# Designing a minibinder for a DUF4099 domain-containing protein

A phenylalanine stands out in the otherwise polar, acidic tail of the target, a DUF4099 domain-containing protein from Bacteroidales. A 90-residue minibinder meets this tail and the target's strands, loops and helix.

Target sequence: MGKKSNCIFSETDMDWTRLQSFGISRQQLEDSGNLDPLLSGEETAVLSVHLRTALIDLTMDATIRLVRSTDGNALMEINGVSPDNGSFEE

Starting binder: SPLFYILRLRDEKGNVLYIYIPPDGKSLIAVIEFNGRVYVAKVTEEDVERKLRTLRELLRFYRRLARGKFEEVSPEENIEELVRRYARRQ

In silico complex, binder last:
């Protein structure tokens, strides 16, 4: 299992309510042609994502991919597209 | 088990910062892989005065943390297990 990072996912693996709060609806993904790639474990095209937690309230351009954790749970990877991030080591 | 969110950001030098967001959103677990070494930090609401609202703010915050809060861990550790362990820490 550790050597397979891209797995087939079903719509029941998705937290659609949480994703819509991030500005990503099922309809948007379907209309843009990103739903099938996402559920196949592929990276979507660049989307606008609004991450909201207790610590962050961040809007960014990103791609999204689902990955299967070792426990069998789906994890959502949000890959930020940023023009200038600087260095993390400073 | 609830879905974790993984925010993945790249700096200009090619280093990658992974920010794991537990389902409750009350902490962030940052993982940096740099020159074959792995560093981990847990960030809670006590570490921030207000929500981070831009990618630049988030990255500046983590650059400041690199000097004091990141702990080096073995690069052979399973990252999912590592993140779950740090998420449970007080």
């Amino acid at each position: 299992m550790g050597k397979k990072s891209n797995c087939i996912f079903s719509e029941t693996d998705m937290d659609w309510t949480r994703l819509q709060s991030f500005g990503i609806s099922r309809q948007q993904l379907e209309d843009s042609g990103n739903l099938d790639p996402l559920l196949s474990g592929e990276e979507t095209a660049v989307l606008s994502v609004h991450l909201r937690t207790a610590l962050i309230d961040l809007t960014m351009d990103a791609t999204i991919r689902l990955v299967r954790s070792t426990d069998g749970n789906a994890l959502m990877e949000i890959n930020g597209v940023s023009p200038d991030n600087g260095s993390f080591e400073e | 088990s609830p879905l974790f969110y993984i925010l993945r950001l790249r700096d200009e030098k090619g280093n990658v910062l992974y920010i794991y967001i537990p389902p409750d959103g009350k902490s962030l677990i940052a993982v940096i892989e740099f020159n074959g070494r792995v560093y981990v930090a847990k960030v809670t609401e006590e570490d921030v005065e207000r929500k981070l609202r831009t990618l630049r703010e988030l990255l500046r915050f983590y650059r400041r943390l690199a000097r004091g809060k990141f702990e080096e861990v073995s690069p052979e550790e399973n990252i999912e297990e590592l993140v779950r362990r740090y998420a449970r820490r007080q």

All structures and outcomes here are computed, not measured. Every substitution is in the binder, and each mutant is built on the running best.

## The target's tail

In which direction does T54→L/R63→M push binding, given that T54 grazes target L58 and R63 rests against target F88 and E90? Sharply downward, in the prediction. L54 has no stable contact, and M63 only brushes target E90. Losing a positive charge beside the acidic tail may hurt, but neither substitution is tested alone.

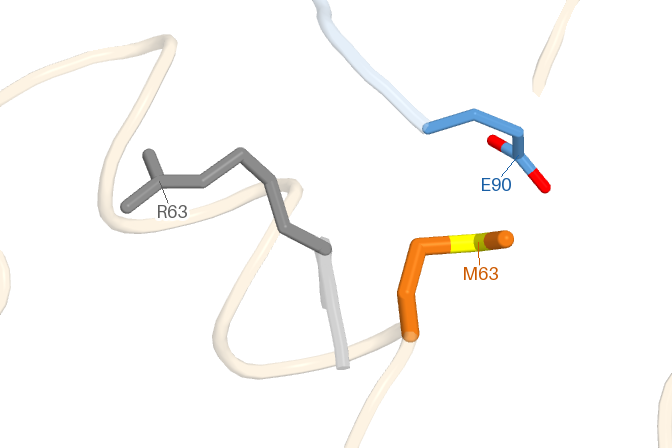
R63→M near target E90, with the old binder overlaid on the new pose, the old side chain gray, the new orange and the target blue. The close-ups each come from a single predicted structure, whose polar contacts are dashed; some don't hold up in repeat predictions, and the text doesn't count them.

Binder R56 lightly touches target D84. Is the binder worse after R56→N? No, predicted binding is about the same, so the starting design stays. N56 skims target N85 instead, suggesting that this marginal contact matters little.

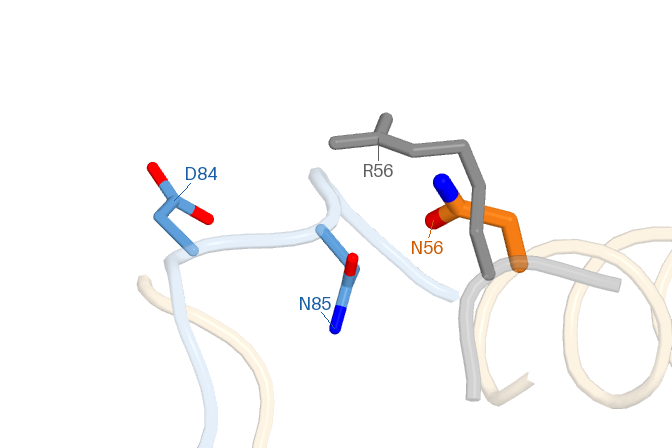
R56→N beside target D84 and N85.

Binder R10 hydrogen-bonds through its backbone to target N85, while A66 has no lasting contact. Would R10→E/A66→L make the binder better? Probably, yes: predicted binding improves, and this becomes the running best. E10 keeps the backbone bond, L66 just reaches target F88, and binder R63 gains a hydrogen bond to the backbone of target S87. The tail may sit more snugly, though neither substitution can take sole credit.

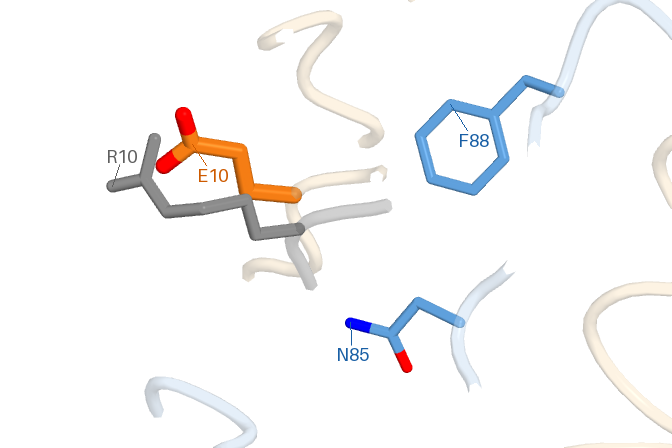
R10→E with target N85 and F88.

Is binding lost with K13→M, which replaces a lysine salt-bridged to target E89? No, it is predicted to hold, and the running best stands. M13 only grazes target S87 and E89, so the bridge seems dispensable.

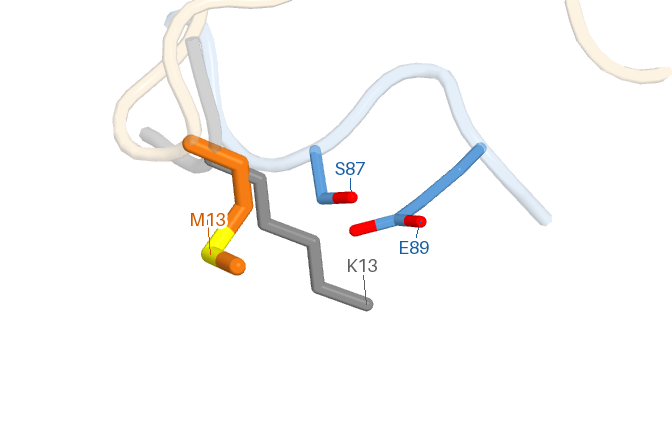
K13→M near target S87 and E89.

## The paired strands and neighboring loops

Binder L7, on the first strand, nestles among target L51, M60 and I78. Which binds more strongly, L7→A or the running best? The running best, by a wide predicted margin. A7 retains only slight contact with target I78, probably because alanine is too short to fill this hydrophobic patch.

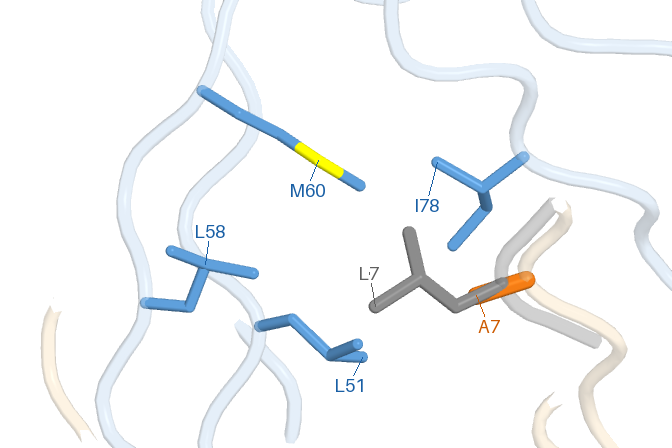
L7→A among target L51, L58, M60 and I78.

L7→P/L52→R alters that same leucine and binder L52, whose backbone pairs with target L55 and D57. Which way, if any, does binding move? Steeply downward, as modelled. P7 loses contact with target M60, R52 loses the backbone bond to target L55, and binder I6 loses its bond to target I78. Proline lacks an amide hydrogen and plausibly distorts the strand, although R52 may share responsibility.

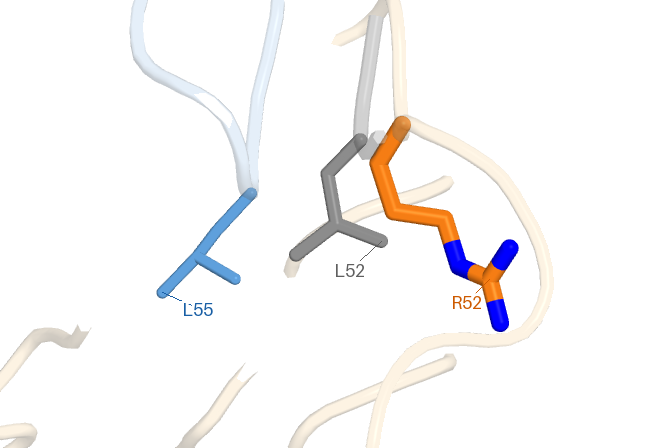
L52→R beside target L55.

Binder D11 lies against target S87 and F88, hydrogen-bonding to the latter's backbone. Binder E80 contacts target S69 and hydrogen-bonds to target T70. In which direction does D11→A/E80→K push binding? Far downward, by prediction. A11 has no stable contact, binder E10 and E12 lose backbone bonds to the tail, and K80 forms a salt bridge with target D71. Disturbing both regions together may cost more than that bridge returns.

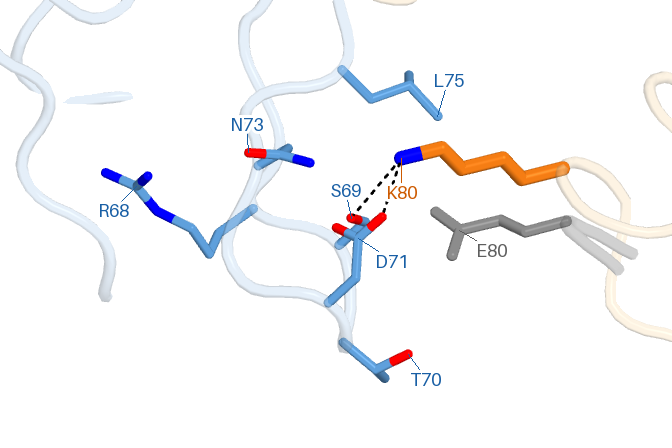
E80→K near target S69, T70 and D71.

Binder E45 leans on target A54 and L55. Is the binder worse after E45→P than the running best is? Yes, it is predicted to bind worse. P45 keeps target L55 but loses target A54, and proline may also constrain the binder's loop unfavorably.

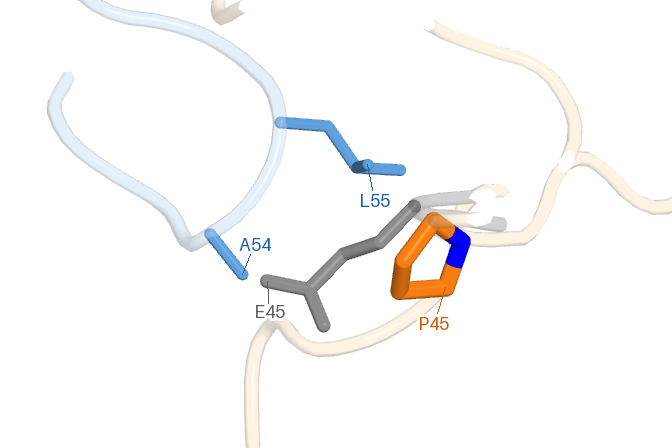
E45→P beside target A54 and L55.

## The target's helix and the interface rim

Would L3→D, replacing a leucine that rests on target N73, make the binder better? Probably, yes: computed binding improves, and this mutant becomes the running best. D3 hydrogen-bonds to target N73 and contacts target L75, while the backbones of binder D3, I21 and P22 bond to target R18. A polar side chain may suit this partly polar edge better than leucine.

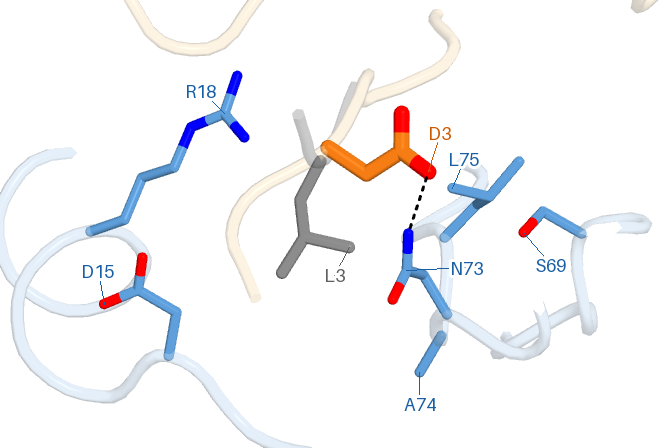
L3→D with target R18, N73 and L75.

Binder L9 only skims target M60, G80 and F88. Is binding lost with L9→A? No, it is preserved in the prediction, though with no gain to carry forward. A9 makes no lasting contact, suggesting that the leucine's light touches add little.

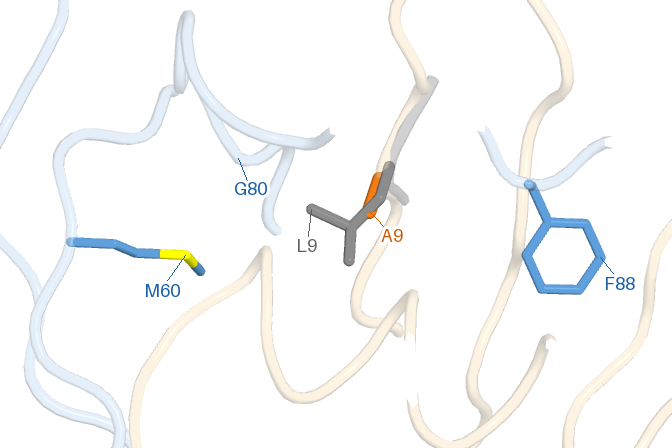
L9→A near target M60, G80 and F88.

Binder N35 brushes target E89, and binder R67 brushes target E90. Which binds more strongly, N35→T/R67→V or the running best? Neither; they look equivalent as modelled, and the running best stays. Both new residues lack stable target contacts, so these positions appear peripheral.

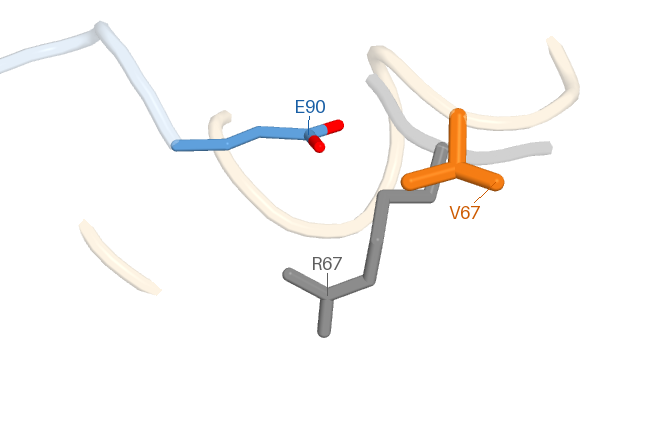
R67→V near target E90.

Binder Y5 sits against target R18, L19, F22 and M76. Binder R8 lies along target E77 and N79, its backbone paired with target I78 and G80. What is the direction of any change with Y5→W/R8→K? None is predicted, so neither is kept. W5 adds target L75, while K8 loses the side-chain packing but retains the backbone pairing, which may be what matters there.

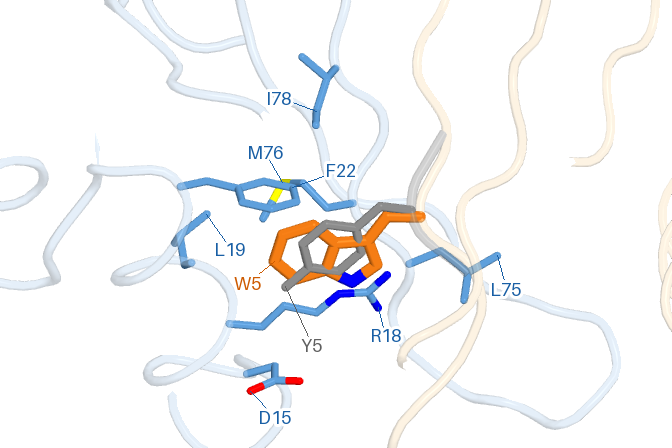
Y5→W in the double mutant, with target R18, F22, L75 and M76.

In which direction does D11→H push binding, given the aspartate's contacts with target S87 and F88? Nowhere; predicted binding stays put, as does the running best. H11 merely grazes target F88, so the aspartate's hydrogen bond seems unnecessary here.

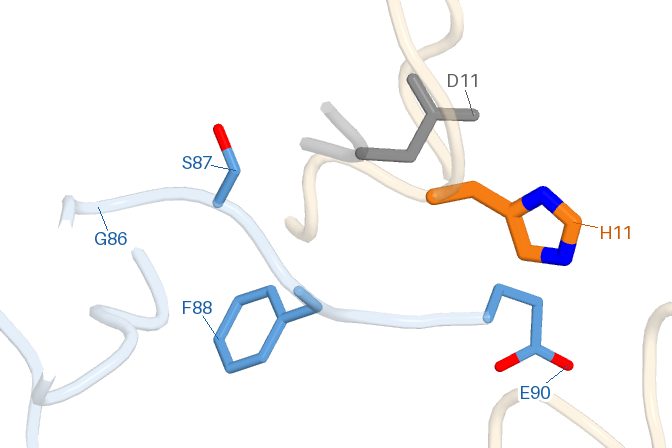
D11→H beside target S87 and F88.

Binder D11 still meets the tail, and E80 bonds to target T70 near the like charge of target D71. Is the binder worse after D11→I/E80→L? No, it is expected to bind about the same, and the running best remains. I11 lightly touches the tail, and L80 settles on target L75. New packing and less repulsion may offset the lost bonds. The contacts do not settle why D11→A/E80→K, on an earlier background, fares so differently.

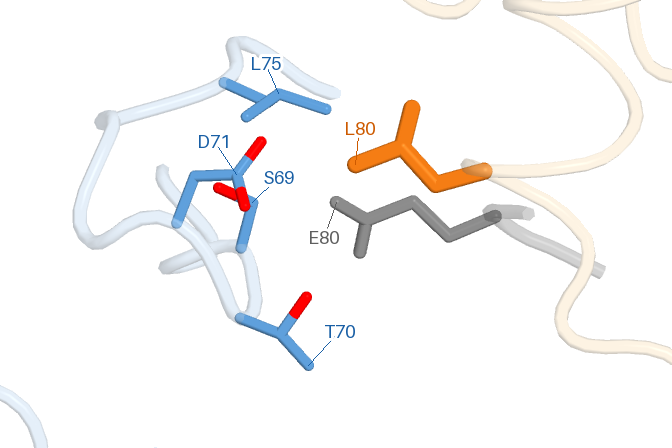
E80→L with target S69, T70, D71 and L75.

Would Y5→W alone, enlarging the ring against target R18, L19, F22 and M76, make the binder better? Probably not; predicted binding is unchanged, and tyrosine stays. W5 reaches target L75 as binder I6 loses it, perhaps an even trade.

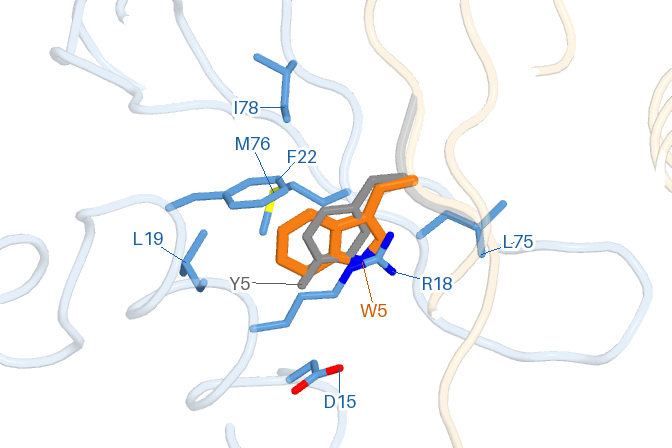
Y5→W alone, with target R18, F22, L75 and M76.

Is binding lost with Y5→D, which removes the ring from that same patch? No, it is predicted to stay about level. D5 still touches target F22 and forms a salt bridge with target R18. That bridge may compensate for reduced packing and for the loss of binder backbone bonds to the arginine.

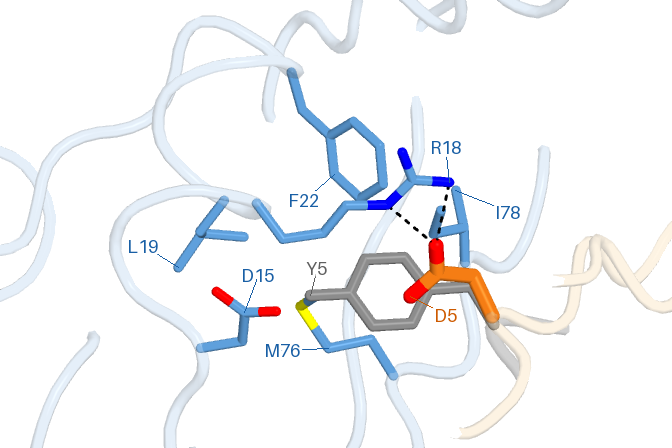
Y5→D near target R18, L19, F22 and M76.

## The whole interface

The overall best carries L3→D/R10→E/A66→L. It is predicted to bind far better than the starting design, with a confidently modelled interface.

Final binder: SPDFYILRLEDEKGNVLYIYIPPDGKSLIAVIEFNGRVYVAKVTEEDVERKLRTLRELLRFYRRLLRGKFEEVSPEENIEELVRRYARRQ

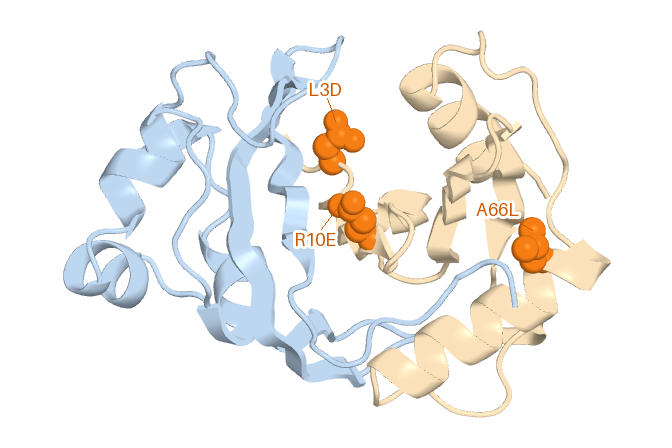
The final complex, with the target pale blue, the binder pale orange and side chains that differ from the start as orange spheres.

The predictions favor a binder strand whose positions 6 and 8 pair with the backbone of target M76, I78 and G80, with a leucine-sized hydrophobic side chain at 7. They favor aspartate at 3, beside target N73, and glutamate at 10 together with leucine at 66, near the tail. Leucine at 52 and arginine at 63 look worth keeping, although that evidence comes only from double mutants.

Binder position 5 accepts either an aromatic ring or aspartate, and positions 9, 13, 35, 56 and 67 tolerate the substitutions tried. The predictions argue against shrinking position 7, placing proline at 45 or probably at 7, and combining alanine at 11 with lysine at 80.